# An antibody Fv against a DUF5776 domain-containing protein from Priestia

Target sequence: MGTVKVLVDDLLYYNKKDWNAKVGKAKKDNVLTVVSKIKVKSAYIYELISGMYITAATKFLKFTSK

Starting Fv: VH: QVQLVQSGAEVKKPGASVKVSCKASGYTSTEQLIHWVRQAPGQRLEWMGWIIVQIGVPRYSQKFQDRVTITRDTSTTTAYMELSSLRSEDTAVYYCALYQESETRGFTSIWGQGTMVTVSS VL: DIVMTQSPDSLAVSLGERATINCKSSQSLYRSSYSKNFLAWYQQKPGQPPNLLIYWASNRASGVPDRFSGSGSGTDFTLTISSLQAEDVAVYYCHQFYGGTSTFGGGTKVEIK

In silico complex, binder last:
């Protein structure tokens, strides 16, 4: 699907499709590989190649398609 | 290019623990996974778990989740795998492997040299 | 966990002939959103770590000779060595990395007949 560059100092990682399942943080300028975009309730999330999840909100990320 | 150097061979008794290190020449800002894979003599490759280098979050295979701990230290660019409650069937070569995808080289898989762990009474 | 089944367990092939190795997964490794099968092939020679041959089911890794090719999609995958060379004597593993975990097939030992 593509990559995202983190635009904020601490981007939350989740190990489930649930905002309460925070497991860590990525740093600004980290580049993460996105394998899918999933709708959860009223929001979109990205699934990473690592099997983790992050927000798809564009104010936190710059997406580049492959 | 990234290189992985593992700690030296270990001989352990049943019931002990072992901690194998995997020093990378450096980490990048791009997401990298360090996998741990073992191979008993003459046997198949067996995946134990991985860690996301950038955030320090591991995942484990169901078989090993009760006995394995995978960590990393960003200041030394070193990942660690600790296996507890050792038994004779844990005798194997233990590998670390770095997986990443890049625009210029595609998907890459870089392996350490392996660490022999022998468990004997 | 996704089960990976390789066949055959061993294979003897004459120099210059075709070797074919099959791998079957217990569930699909294809992600339509990424347009990739999350499957790789590795070669391992005695006393050495595994070496990546094929990623995304069909992409040849850098430096891998073009006699190696990968094919298949979903649950059924094939590694083909079109003209076996002496240096190709090794054990070959398929490897899935779908969904944040990983599993290896049981391996296929390739020998010269």
């Amino acid at each position: 699907m593509g990559t995202v560059k983190v635009l904020v100092d601490d981007l939350l990682y989740y190990n489930k499709k649930d905002w309460n399942a925070k497991v860590g943080k990525a740093k600004k300028d980290n580049v993460l590989t996105v394998v899918s975009k999933i709708k959860v309730k009223s929001a979109y999330i990205y699934e990473l190649i690592s099997g983790m999840y992050i927000t798809a909100a564009t104010k936190f990320l710059k997406f580049t398609s492959k | 290019q990234v290189q992985l150097v593992q700690s030296g061979a270990e001989v352990k008794k049943p019931g002990a623990s072992v901690k194998v290190s995997c020093k990378a020449s450096g980490y990048t800002s791009t997401e990298q996974l360090i996998h741990w894979v073992r191979q008993a003599p003459g046997q198949r490759l067996e995946w134990m778990g991985w860690i996301i280098v950038q955030i320090g979050v591991p995942r484990y295979s169901q078989k090993f989740q009760d006995r394995v701990t995978i960590t990393r230290d960003t200041s030394t660019t070193t990942a660690y795998m600790e296996l507890s409650s050792l038994r004779s069937e844990d005798t194997a070569v233990y590998y670390c492997a770095l997986y990443q995808e890049s625009e210029t080289r595609g998907f890459t898989s870089i392996w350490g040299q392996g660490t022999m762990v022998t468990v004997s009474s | 966990d996704i089960v990976m089944t390789q066949s055959p367990d061993s294979l003897a092939v004459s120099l210059g002939e075709r070797a074919t190795i099959n791998c079957k997964s217990s569930q699909s490794l294809y992600r339509s959103s990424y347009s990739k099968n999350f499957l790789a092939w590795y070669q391992q020679k005695p006393g050495q770590p595994p070496n990546l041959l094929i990623y995304w089911a069909s992409n040849r890794a850098s430096g891998v000779p073009d006699r190696f090719s990968g094919s298949g999609s979903g649950t059924d995958f094939t590694l083909t060595i079109s003209s076996l060379q002496a240096e190709d004597v090794a054990v070959y593993y398929c490897h899935q990395f779908y969904g944040g975990t990983s599993t290896f097939g049981g391996g296929t030992k390739v020998e010269i007949k």

The site lay mostly on the target's strands, with loop residues such as Ile49 and Ser50 contributing. In the starting design, CDR-H1 made backbone hydrogen bonds to target Val31, CDR-H2 lay over Tyr13, Val23, Lys25, Ser50 and Met52, and CDR-L1 covered Val35 and formed a salt bridge with Glu47. Numbering runs sequentially along each chain, with no antibody scheme applied, and binder residues are marked VH or VL. All structures and binding effects here, however plausible, were computed rather than measured.

## Around target Asn30 and Ser50

The first mutation, VH Q54L, replaced a CDR-H2 glutamine that only grazed target Lys25 and Asn30. With it present, the Fv's hold was predicted to tighten. Leucine packed against Asn30, although VH Ser29 lost its hydrogen bond to that residue. A nonpolar side chain probably gained more from this contact than a flexible amide had, and the mutant became the working design.

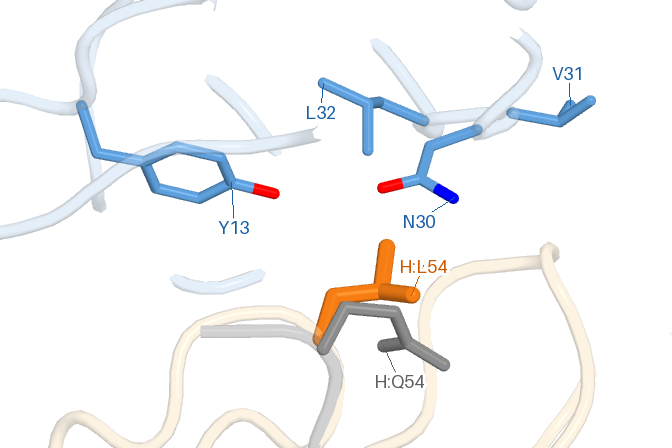
VH Q54L near target Tyr13, Asn30, Val31 and Leu32, with the old side chain gray, the new one orange and the target's residues blue. Throughout, dashed lines are the polar contacts of just the one model drawn; some don't hold up in repeat predictions, and the text doesn't count them.

VH E31R changed a glutamate that hydrogen-bonded to target Tyr13, paired backbones with Val31 and packed on Leu32. Predicted binding was far worse than that of the working design. No reliable pose emerged, but arginine is longer, opposite in charge and unable to accept a side-chain hydrogen bond, so it may have unsettled this anchor. Glutamate stayed.

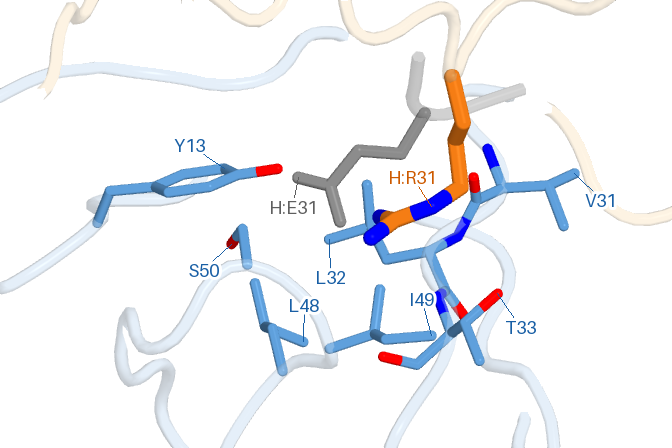
VH E31R, laid onto the earlier design's pose, with target Tyr13, Val31, Leu32 and Ser50.

VL G100L added a side chain in CDR-L3, where glycine had just brushed target Ser50 and Gly51. In the model, it appeared to impair binding severely. Leucine did pack on Gly51, so the contacts did not explain the loss; perhaps the loop needed glycine's small size or backbone freedom. The mutation was dropped.

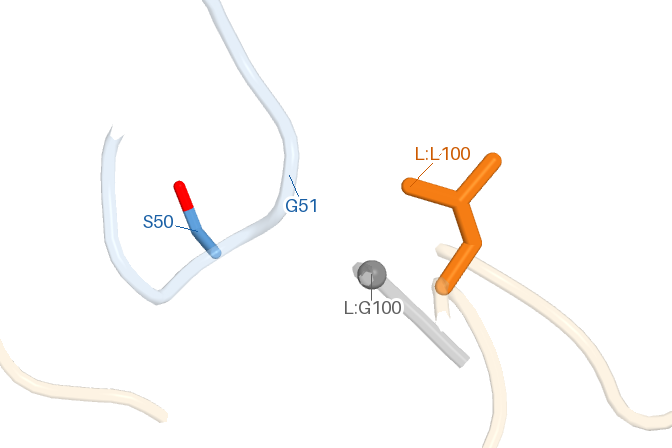
VL G100L beside target Ser50 and Gly51.

## Around target Val35 and Met52

VL R31K+S33D altered CDR-L1. VL Arg31 had packed on target Val35 and formed the salt bridge with Glu47, while VL Ser33 paired backbones with Met1, touched Met1 and Ser36, and hydrogen-bonded to the Val35 backbone. In this mutant, the computed association was stronger than in the working design. Lysine preserved arginine's contacts, and aspartate kept serine's except that its hydrogen bond went to the Lys37 backbone. A carboxylate accepts hydrogen bonds well, which may have helped, but this mutant could not apportion the credit. Both mutations were carried forward.

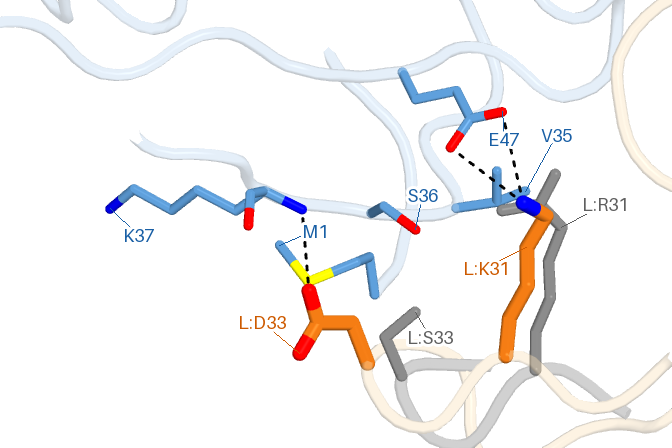
VL R31K+S33D with target Met1, Val35, Ser36, Lys37 and Glu47.

VH I52V shortened an isoleucine that rested on target Ser50 and Met52. The prediction was a probable improvement. Valine retained only Met52, but nearby VH Val57 gained packing on Val23 and Met52, suggesting that removing a methyl group let the loop settle better. This became the working design.

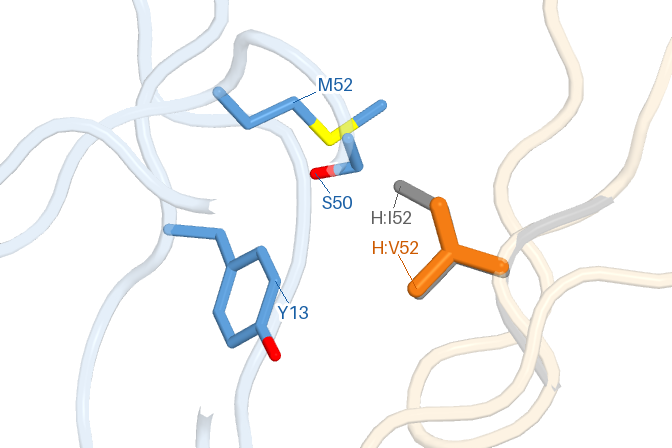
VH I52V with target Tyr13, Ser50 and Met52.

VL Y34R replaced a ring that lay against target Met1 and Val35. The model estimated that binding was greatly diminished. Arginine kept Val35 and hydrogen-bonded to the Val34 backbone, and VH Leu33 picked up Ile49. However, the packing on Met1 went, along with the VL Asp33 backbone bond to Met1 and the VL Trp56 contact with Ile49. The ring probably helped seat the light chain, and it was retained.

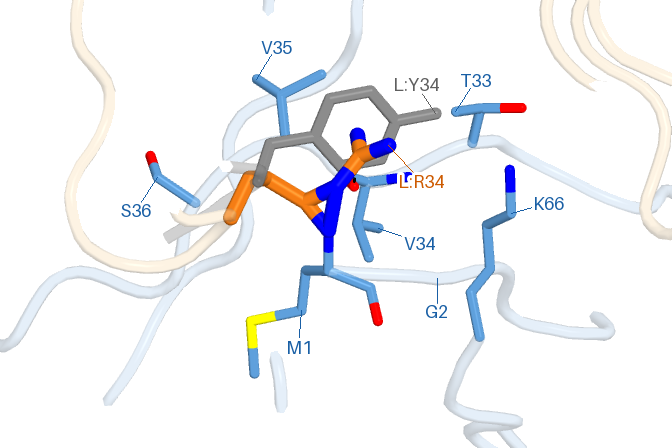
VL Y34R among target Met1, Val34, Val35 and Ser36.

## CDR-H2 over target Tyr13 and Asn30

VH I55Y enlarged a residue packed against target Tyr13, Lys25 and Ala26. With tyrosine there, the hold was expected to loosen sharply. The ring kept Tyr13 but traded Lys25 and Ala26 for Met52, which VH Val52 no longer reached. VH Glu31 lost its Tyr13 bond and picked up Thr33, Ile49 and Ser50. Tyrosine apparently fitted poorly enough to rearrange its neighbours, so isoleucine stayed.

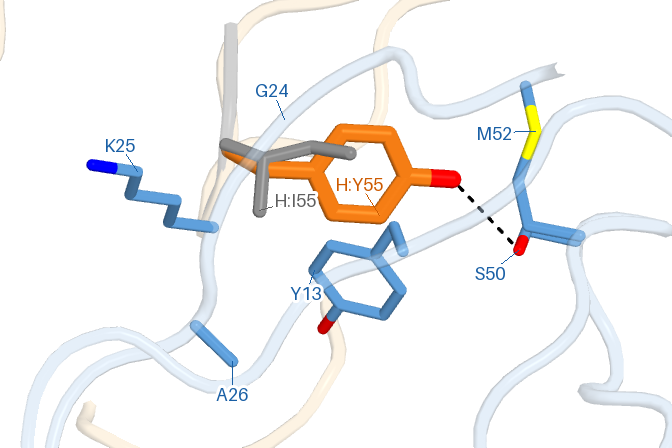
VH I55Y with target Tyr13, Lys25, Ala26 and Met52.

VH L54Q restored glutamine in place of the leucine resting on target Asn30. Modelled binding was much worse than that of the working design. Glutamine again only skimmed Lys25 and Asn30, and a new hydrogen bond from VL Asp33 to Ser36 did not compensate. The reversal supported the value of leucine's packing, and leucine was kept.

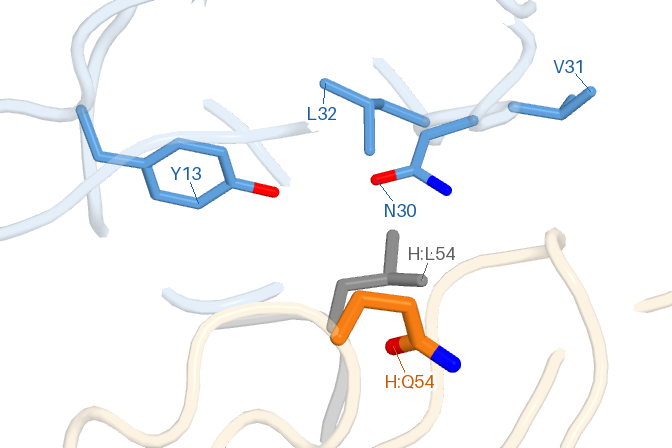
VH L54Q near target Tyr13, Asn30, Val31 and Leu32.

## CDR-L1 and the heavy-chain loops

VH I55W + VL Y34W put tryptophan in place of both the isoleucine on target Tyr13, Lys25 and Ala26 and the tyrosine on Met1 and Val35. As modelled, the pair appeared to impair binding badly. The complex could not be placed with confidence. Either bulky ring might have crowded its site, and neither was adopted.

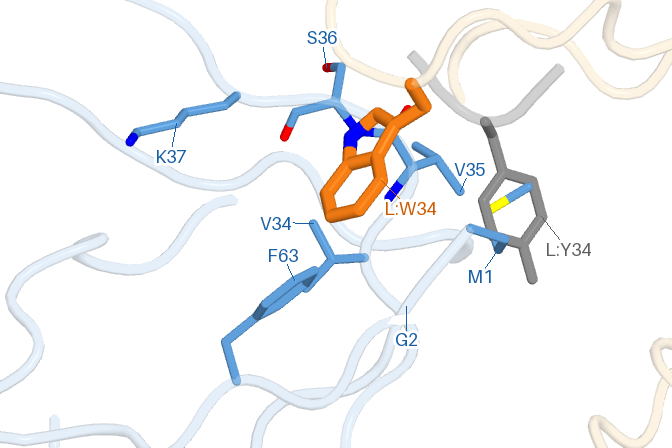
VL Y34W with target Met1, Val34, Val35 and Ser36.

VL K31W+Y34V replaced the lysine that contacted target Val35 and Glu47, together with the tyrosine on Met1 and Val35. In this mutant, the predicted association was far weaker than in the working design. Again there was no trustworthy pose. Tryptophan cannot form the salt bridge and valine lacks tyrosine's reach, so either could have contributed. Both were discarded.

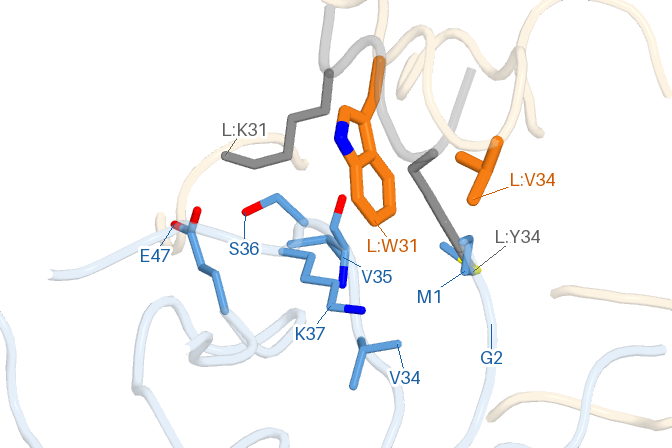
VL K31W+Y34V with target Met1, Val35 and Glu47.

VH T30H+P58T changed a threonine that barely reached target Val31 and a proline with no persistent target contact. The prediction was a probable impairment. Histidine packed on Val31, while the new threonine made no lasting contact. The contacts offered no explanation, though losing proline might have relaxed CDR-H2. The working design stood.

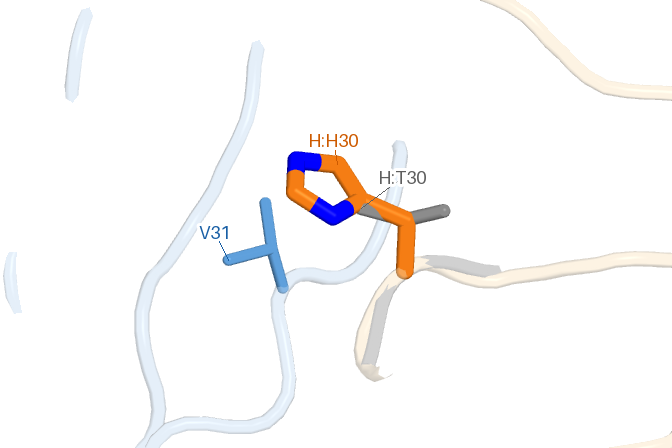
VH T30H beside target Val31.

VH I55V + VL D33S trimmed the isoleucine on target Tyr13, Lys25 and Ala26, and replaced the aspartate that engaged Met1, Ser36 and the Lys37 backbone. The model estimated a large drop in binding. Valine kept the same partners, and VH Glu31 gained a bond to the Thr33 backbone. Serine still touched Met1 and Ser36, but lost the Met1 backbone pairing and bonded to Val35 instead of Lys37. Looser packing, altered hydrogen bonds or both could have been responsible, and the pair was set aside.

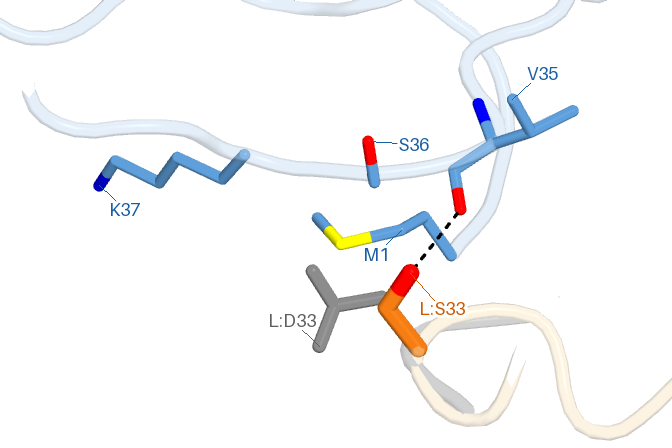
VL D33S with target Met1, Val35, Ser36 and Lys37.

## CDR-L1 along target Val35 to Lys37

VL K31L+D33L removed both the lysine paired with target Glu47 and the aspartate bonded to the Met1 and Lys37 backbones. With these leucines present, the hold was predicted to loosen greatly. VL Leu31 packed on Val35 and VL Leu33 on Val34, Val35 and Ser36, but the salt bridge and both hydrogen bonds were gone. VL Tyr34 gained bonds to Gly2 and Val34, while VH Ile55 lost Ala26 and VL Trp56 lost Ile49. Nonpolar contact seemed a poor substitute for the polar pairings, and neither leucine was kept.

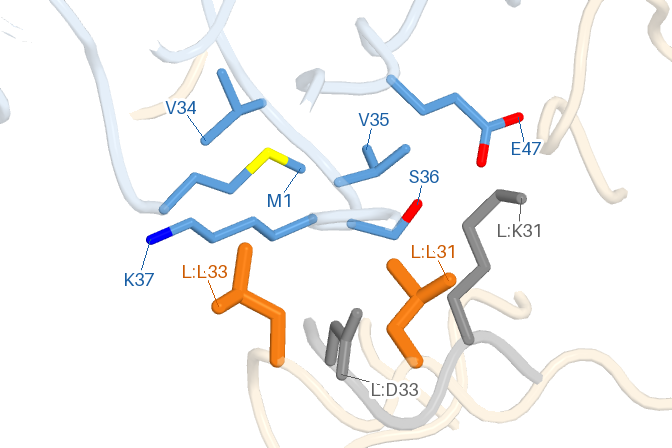
VL K31L+D33L with target Met1, Val35, Ser36, Lys37 and Glu47.

VL Y34T put a small polar residue where tyrosine spanned target Met1 and Val35. Computed binding was far worse than that of the working design. Threonine reached only Val35, VL Lys31 lost its packing there, and VL Asp33 let go of Met1. As with arginine, losing the ring apparently cost the neighbours their contacts too. Tyrosine remained.

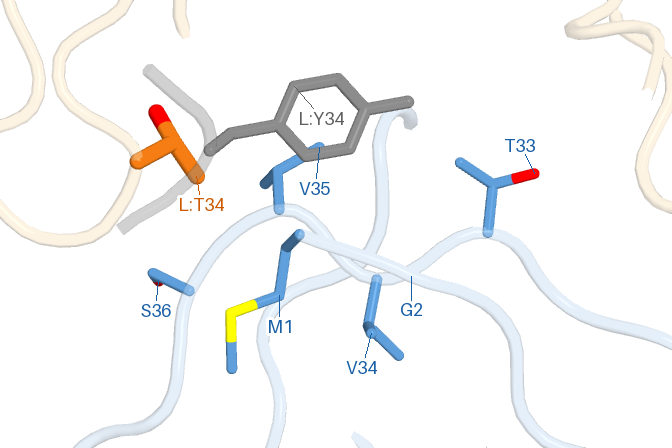
VL Y34T among target Met1, Val34, Val35 and Ser36.

VL D33S alone reverted the aspartate that contacted target Met1, Ser36 and Lys37. In the model, it appeared to impair binding. Serine touched Ser36 and bonded to the Val35 backbone, but no longer engaged Met1 or Lys37. This isolated a contribution from aspartate, which was kept. The milder loss than with VH I55V + VL D33S suggested that valine had carried a cost of its own.

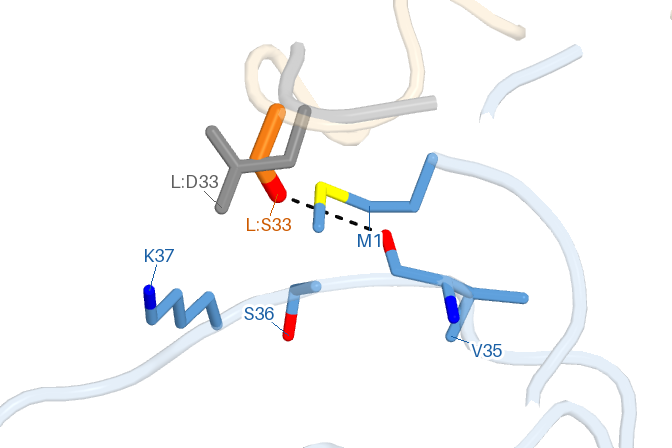
VL D33S with target Met1, Val35, Ser36 and Lys37.

## What the target wants from a binder

The best design carried VH I52V+Q54L and VL R31K+S33D. It was predicted to bind far better than the start, with moderate confidence in the modelled interface.

Final Fv: VH: QVQLVQSGAEVKKPGASVKVSCKASGYTSTEQLIHWVRQAPGQRLEWMGWIVVLIGVPRYSQKFQDRVTITRDTSTTTAYMELSSLRSEDTAVYYCALYQESETRGFTSIWGQGTMVTVSS VL: DIVMTQSPDSLAVSLGERATINCKSSQSLYKSDYSKNFLAWYQQKPGQPPNLLIYWASNRASGVPDRFSGSGSGTDFTLTISSLQAEDVAVYYCHQFYGGTSTFGGGTKVEIK

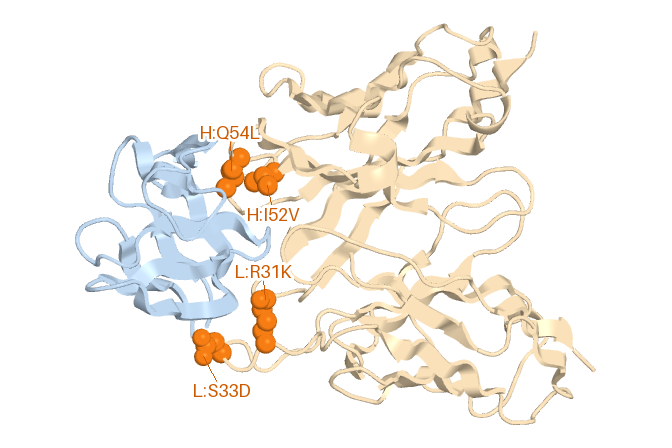
The whole final complex, with the target pale blue, the binder pale orange and the side chains that differ from the start as orange spheres.

On VH, the predictions favored closely sized aliphatic residues in CDR-H2: Val52 on target Met52, Leu54 on Asn30, and Ile55 against Tyr13, Lys25 and Ala26. They also favored keeping VH Glu31, which bonded to Tyr13 and the Val31 backbone.

On VL, they favored Tyr34 across target Met1 and Val35, Asp33 reaching the Met1 and Lys37 backbones, and a positive residue at position 31 facing Glu47, although that charge was only ever removed alongside another mutation.

They argued against arginine at VH 31, glutamine at VH 54, aromatic bulk at VH 55, leucine in place of VL Gly100, replacing the VL Tyr34 ring, and making the charged CDR-L1 pair nonpolar. A new contact often failed to pay off, particularly when neighbouring residues lost theirs.